The starting design was a nanobody modelled against a helical face and adjoining loop of small ribosomal subunit protein bS20 from Hydrogenobaculum sp. All structures and binding outcomes described here came from computation, and none was measured.

Target sequence: MPNKRQAAKRARRDERRREINALHVSRMKTAIRNFKKLIQAKDLETAKAKLPFVVSMIQHAAAKGSIHKNEAARRVSRVTQLLNKALASNEQK

Starting nanobody: QLQLVESGGGLVQAGGSMRLSCAASRNVEILRAGWHRQAPGKQRELVAKIAVEYITYADSVKGRFTISRDNTKNTVYLQMNSLKVEDTAVYYCAAYVAGSDRLYWGQGTQVTVSS

Modelled complex:
């Protein structure tokens, strides 16, 4: 049955893609988590310097198809707003 | 009531080494720790900080000083090598800890580098 051989080939490719997508999502989530910890630690200078890297990790996961573009836009907006709120609070000190 | 206690300061000759320690008075998660110094007649300045996995040094100490921490002992260290007379100052540790919005400061420890 020729369809069994083609199905097995697709199954191996699909498993490899799931593994690669999980890696991109994991790297993105780690970048976001560390960024939030910097803000919690009141290290806003380092957080500001790291924001472009965090945004790039989110956008890269979307470019690889590991997350939907709407999720990427939401995550970028949320990390940017988190930093802006922290910067505004710090200026009042 | 959290207190930070510095130790390890004293007198050392130029070119020498010294290690400062800063211990938290109770078991806490330290989110950010740093060392600051204040020389006579000068403003307090950041020397080194560690937050999450990121370390920052003042340019004047890069390559000579190393900040580290031991979370099992709630202790932060500053290893100071190749000491110079201009490193003479009172050194303060400072920390943010989980569950608090305030920056905690130690009492300071004197480091004197003689030529």
């Amino acid at each position: 049955m020729p369809n069994k051989r083609q199905a097995a080939k697709r199954a191996r490719r699909d498993e490899r893609r799931r593994e690669i997508n999980a890696l991109h999502v994991s790297r993105m989530k780690t970048a976001i988590r560390n960024f939030k910890k910097l803000i919690q630690a009141k290290d806003l200078e380092t957080a500001k310097a790291k924001l472009p890297f965090v945004v790039s990790m989110i956008q890269h996961a979307a470019a690889k198809g590991s997350i939907h573009k709407n999720e990427a836009a939401r995550r970028v907006s949320r990390v940017t707003q988190l930093l802006n709120k922290a910067l505004a609070s710090n200026e009042q000190k | 009531q959290l207190q930070l206690v510095e130790s390890g300061g004293g007198l050392v000759q130029a070119g020498g080494s010294m290690r400062l320690s800063c211990a938290a008075s109770r078991n806490v998660e330290i989110l950010r720790a740093g060392w600051h110094r204040q020389a006579p007649g000068k403003q307090r300045e950041l020397v080194a900080k560690i937050a999450v996995e990121y370390i920052t040094y003042a340019d004047s100490v890069k390559g000579r000083f190393t900040i580290s921490r031991d979370n099992t002992k709630n202790t932060v260290y500053l290893q100071m090598n190749s000491l110079k007379v201009e490193d003479t100052a009172v050194y303060y540790c400072a920390a943010y800890v989980a569950g608090s919005d305030r920056l905690y400061w130690g009492q300071g420890t004197q480091v004197t580098v003689s030529s």

Residues are numbered sequentially along each chain, not by an antibody scheme. In the binder's CDR1, L31 rested on target Q40 and A41, while R32 lay against target D43 and hydrogen-bonded to the backbone of K42. In CDR2, K49 formed a salt bridge with target D43, which A51 also touched. Binder V52 lay against target N34, K37 and L38, and binder Y54 against target L38, T46 and K50. From CDR3, Y96 covered target A41 and K42, and D101 formed a salt bridge with that lysine.

The Y54W mutant performed on a par with the starting design in silico and was not kept. The larger ring retained target L38 and K50 and exchanged T46 for N34. Binder K49 gained a hydrogen bond to target T46 while binder A51 lost target D43, so gains and losses may have cancelled.

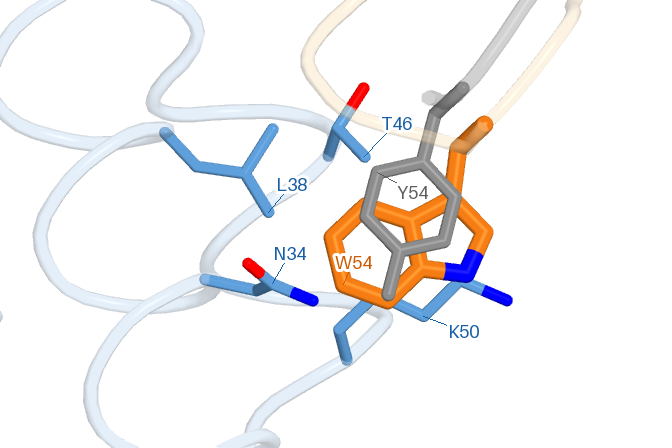
Y54W is shown with the old side chain in gray, the new one in orange, and target N34, L38, T46 and K50 in blue. Dashes in these pictures mark polar contacts in a single prediction; a bond that most other predictions lack is treated as absent in the text.

K49R was expected to reduce affinity and was discarded. Lysine had paired with target D43, whereas the mutant could not be placed reliably. Arginine preserves the charge, which suggests that the size or shape of the charged group also mattered.

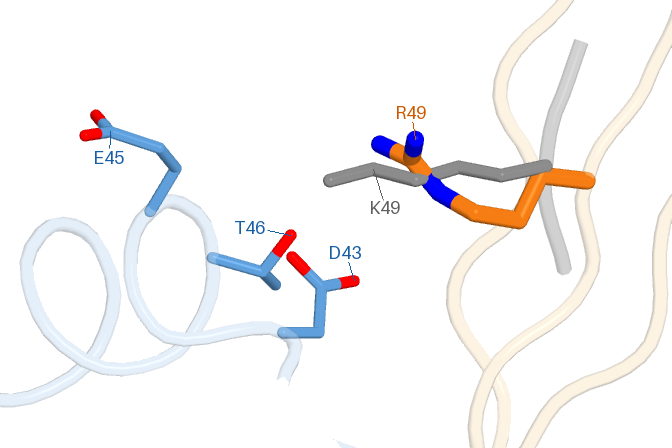
K49R is shown with target D43, E45 and T46.

E53I outperformed the starting design in silico and became the best design so far. The glutamate had made no stable contact, and the isoleucine only grazed target N34, so direct contacts did little to explain the gain.

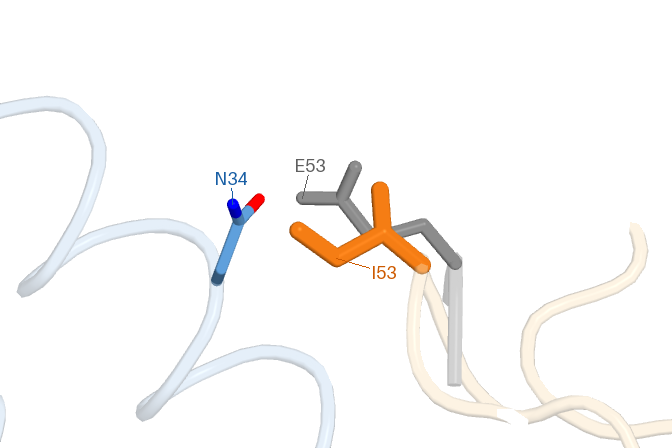
E53I is shown with target N34.

Y54F/Y96R underperformed the E53I design in silico. Phenylalanine kept the tyrosine's partners and added target N34, but R96 lost target A41 and touched only K42. Binder K49 gained contacts, while a salt bridge between binder E29 and target K37, present in the E53I design, disappeared. A positive charge beside target K42 may have been unfavorable, although Y96R was not tested alone.

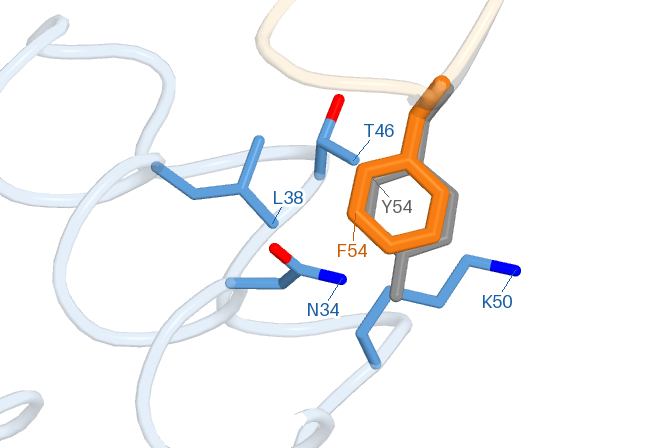
Y54F is shown with target N34, L38, T46 and K50.

R32I/Y54E was expected to reduce affinity sharply. No dependable binding mode emerged. Isoleucine cannot reproduce the arginine's hydrogen bond to the backbone of target K42, and glutamate put a charge where a ring had covered target L38. Either change could have been responsible.

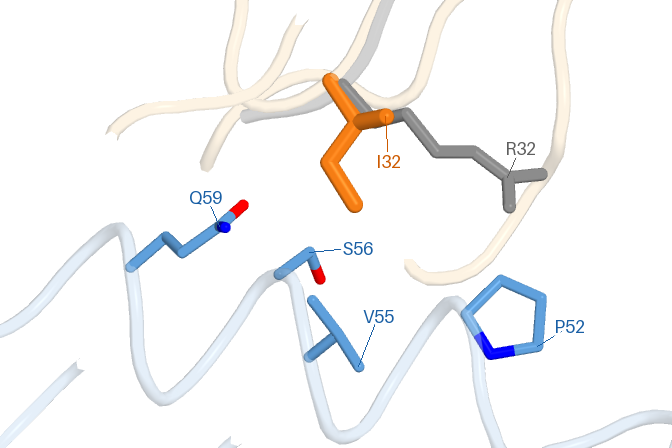
R32I is shown with target P52, V55, S56 and Q59, with the old binder superimposed on the new pose.

The V28S/L31A mutant underperformed by a wide margin in silico, and its position on the target was uncertain. Binder V28 had held no lasting contact, whereas L31 had rested on target Q40 and A41. Alanine may have been too short to reach them, or serine may have unsettled CDR1.

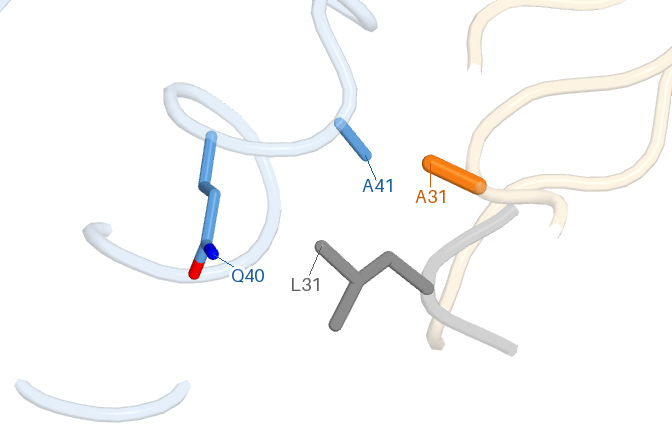
L31A is shown with target Q40 and A41.

For V52E/D101Q, the expectation was greatly reduced affinity. The complex could not be modelled with confidence. In the best design so far, D101 only brushed target K42 and K93, while V52 sat against target N34, K37 and L38. Charging that packed position seemed the likelier cause, though the mutations were not separated.

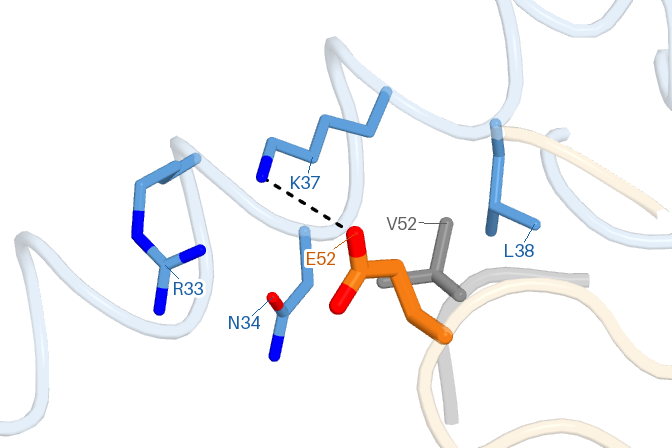
V52E is shown with target R33, N34, K37 and L38.

V52G underperformed in silico. Glycine gave up the valine's packing against target N34, K37 and L38, and binder E29 lost its salt bridge. Closer contact of binder I53 with target N34 and a salt bridge from binder D101 to target K93 did not compensate, suggesting that this patch favored a nonpolar side chain.

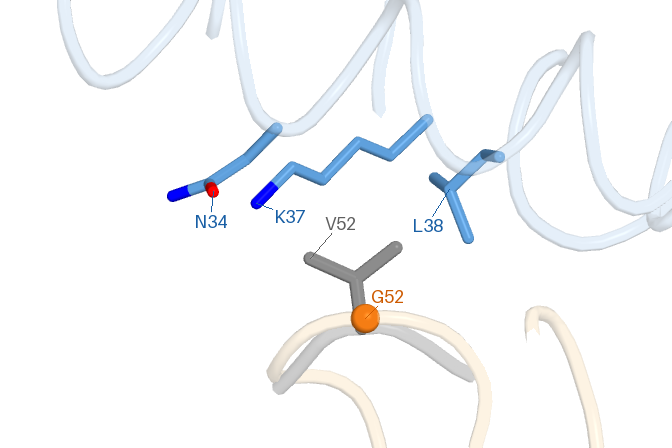
V52G is shown with target N34, K37 and L38.

Y54F/S100D left predicted affinity essentially unchanged and was not adopted. Phenylalanine met target L38, T46 and K50 just as tyrosine had, and binder position 100 made no stable contact in either form. The tyrosine hydroxyl therefore appeared dispensable.

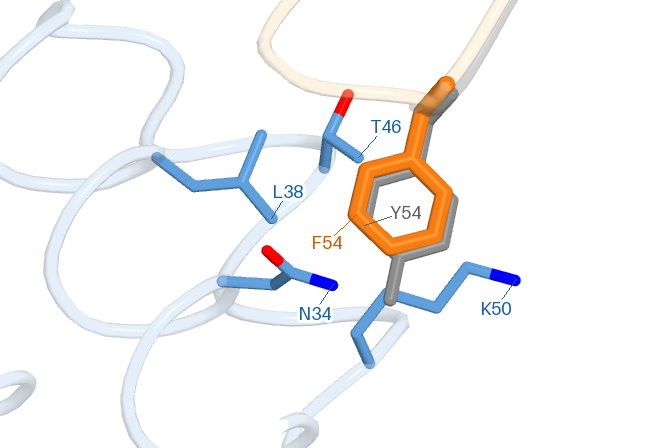
Y54F is shown beside target N34, L38, T46 and K50.

In silico, L31Y/Y54E heavily underperformed the best design so far, and it yielded no trustworthy pose. Tyrosine may have been too bulky for the leucine's place on target Q40 and A41. Both mutants carrying Y54E had now fared badly, consistent with a preference for a ring over target L38, but each included a second mutation.

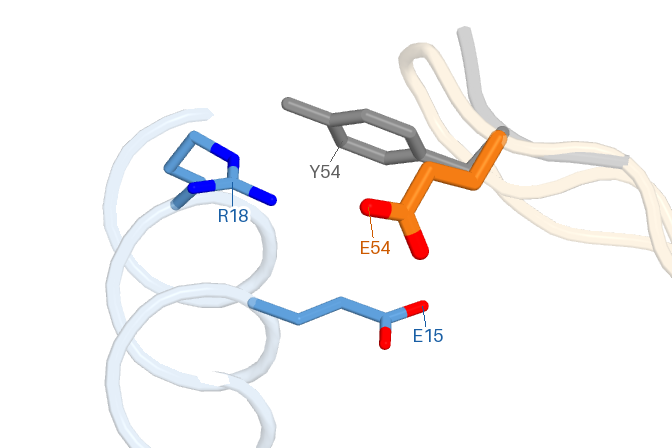
Y54E is shown with target E15 and R18, with the old binder superimposed on the new pose.

E29D was expected to leave affinity about the same and was not retained. The shorter aspartate lost the salt bridge to target K37, which implied that this pairing contributed little, as is common for charges exposed to water.

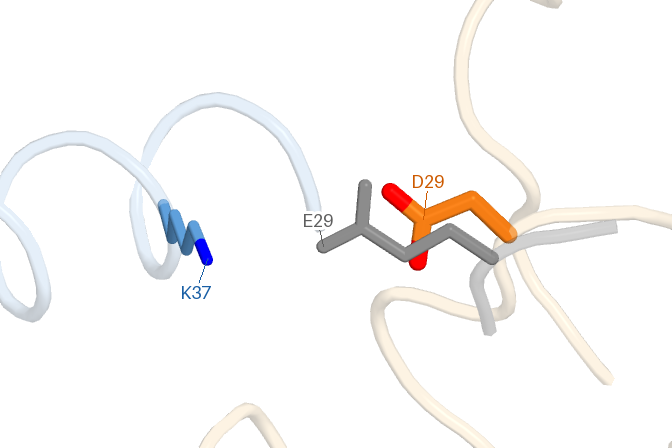
E29D is shown with target K37.

Y54W/A98S slightly outperformed the E53I design in silico, and both mutations were carried forward. Tryptophan kept target L38 and K50, left T46, and reached N34 and F53. Serine, like the alanine before it, only skimmed target Q40. The aromatic contact with target F53, absent from the earlier Y54W mutant, may have helped, but this pair alone could not assign the credit.

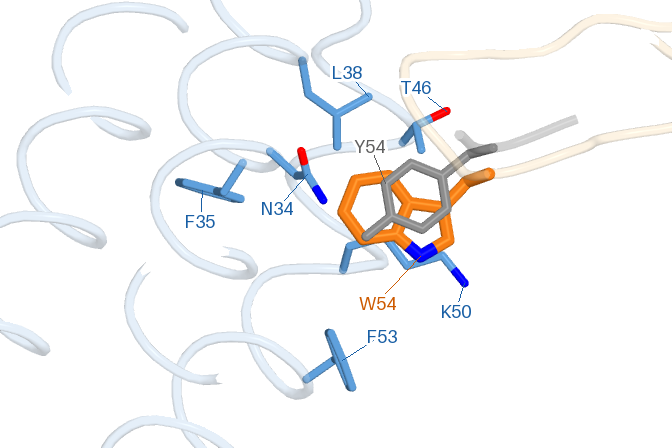
Y54W is shown with target N34, F35, L38, T46, K50 and F53.

Relative to this new best design, A51V/W54Y was expected to reduce affinity substantially. Tyrosine regained target T46 but surrendered N34 and F53, and V51 touched target L38 instead of D43. Binder V52 lost target L38, and binder R32 shifted from target D43 to A41. The branched side chain may have crowded its neighbors, although the ring changed at the same time.

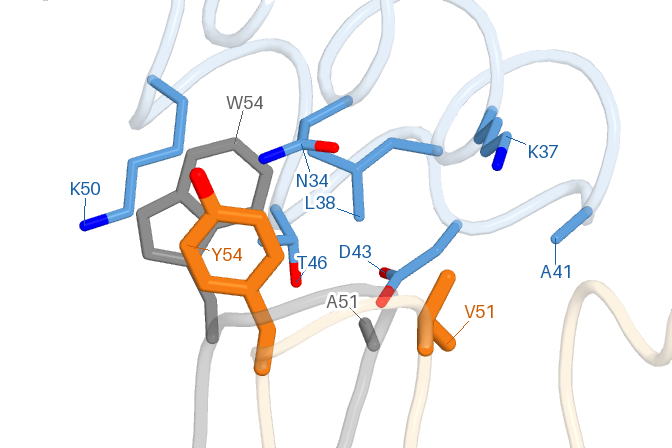
A51V/W54Y is shown with target N34, K37, L38, A41, D43, T46 and K50.

A51N/W54Y underperformed in silico. Asparagine touched target L38 and hydrogen-bonded to D43, but that aspartate lost its salt bridge with binder K49 and its packing with binder R32. Y54 retained only target T46. New contacts from binder E29 and R32 did not offset this, and a residue larger than alanine again seemed to disturb its surroundings.

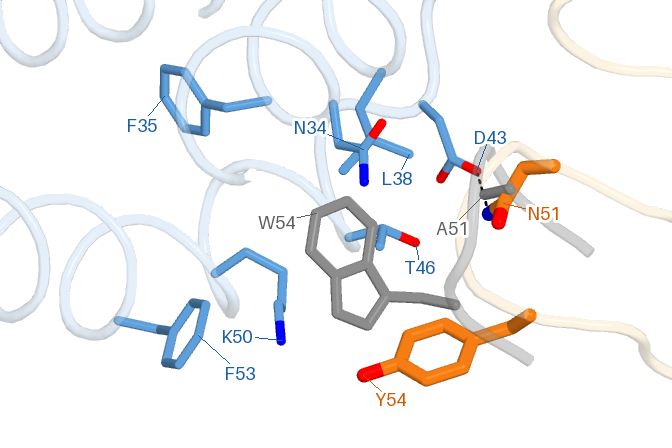
A51N/W54Y is shown with target N34, F35, L38, D43, T46, K50 and F53.

G99K/S100T was expected to enhance affinity and joined the best design so far. Glycine had lightly touched target Q40, and neither new residue made a lasting contact. However, binder Y96 now lay against Q40 and hydrogen-bonded to its backbone, while the backbone of binder S98 also bonded to Q40. The pair probably acted indirectly, by reshaping CDR3.

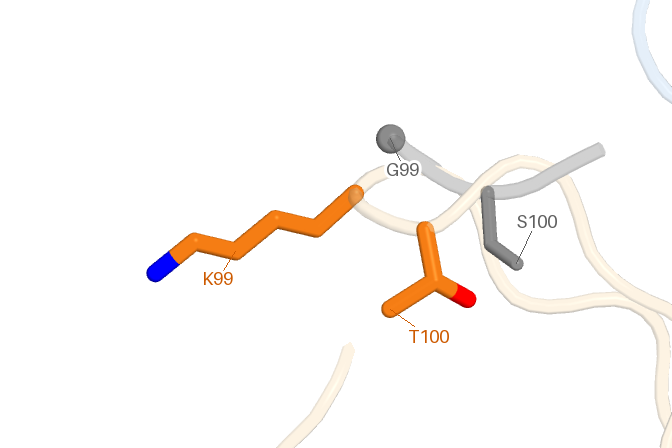
G99K/S100T is shown with no target residue near enough to be drawn.

W54Y on its own underperformed that design in silico, so tryptophan stayed. Tyrosine traded target N34 and F53 for T46, binder R32 lost target D43, and binder K49 lost its hydrogen bond to target T46. This isolated a benefit of tryptophan in this background. Its neutral result in the starting design suggested that the benefit depended on context, perhaps on reaching target F53.

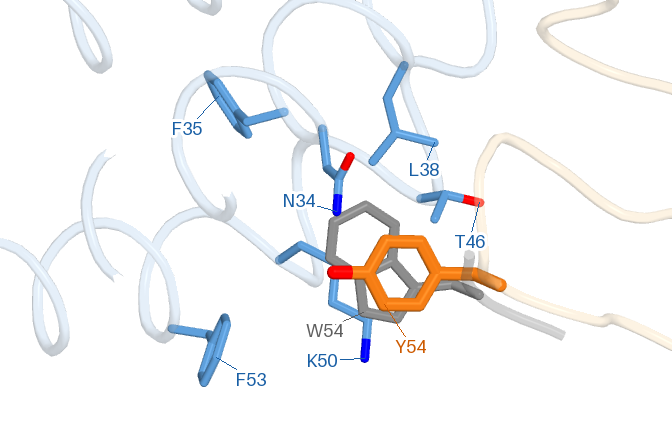
W54Y is shown with target N34, F35, L38, T46, K50 and F53.

The best design overall carried E53I/Y54W/A98S/G99K/S100T. It far outperformed the starting design in silico, and its interface was predicted with moderate confidence.

Final nanobody: QLQLVESGGGLVQAGGSMRLSCAASRNVEILRAGWHRQAPGKQRELVAKIAVIWITYADSVKGRFTISRDNTKNTVYLQMNSLKVEDTAVYYCAAYVSKTDRLYWGQGTQVTVSS

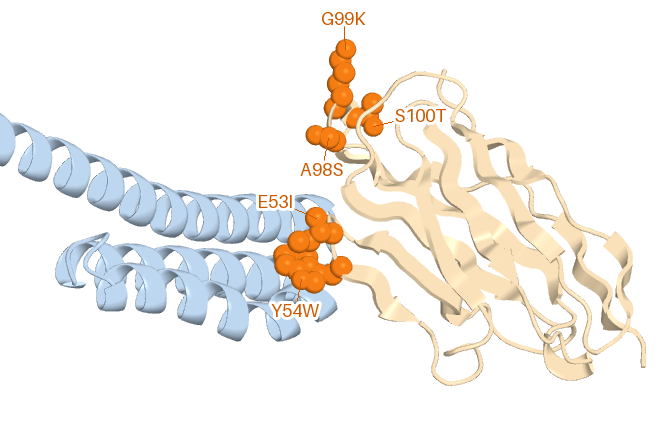
The whole final complex is shown with the target in pale blue, the binder in pale orange, and side chains that differ from the start as orange spheres.

Taken together, the predictions favored nonpolar cover around target L38, supplied by valine at binder position 52 and an aromatic ring at 54, preferably a tryptophan reaching target F53. Around target D43, they favored lysine at binder position 49 and, on the evidence of paired mutations, arginine at 32 and a small alanine at 51. Binder L31 and Y96 covered target Q40 and A41, with CDR3 adding hydrogen bonds to Q40. Binder I53 and the K99/T100 pair were favored despite little direct contact, whereas the salt bridge from binder E29 appeared optional. The predictions disfavored arginine at binder position 49 and glycine at 52. Less certainly, because these came in pairs, they also disfavored glutamate at 52 or 54, larger residues at 51, and the replacements tried for L31, R32 and Y96.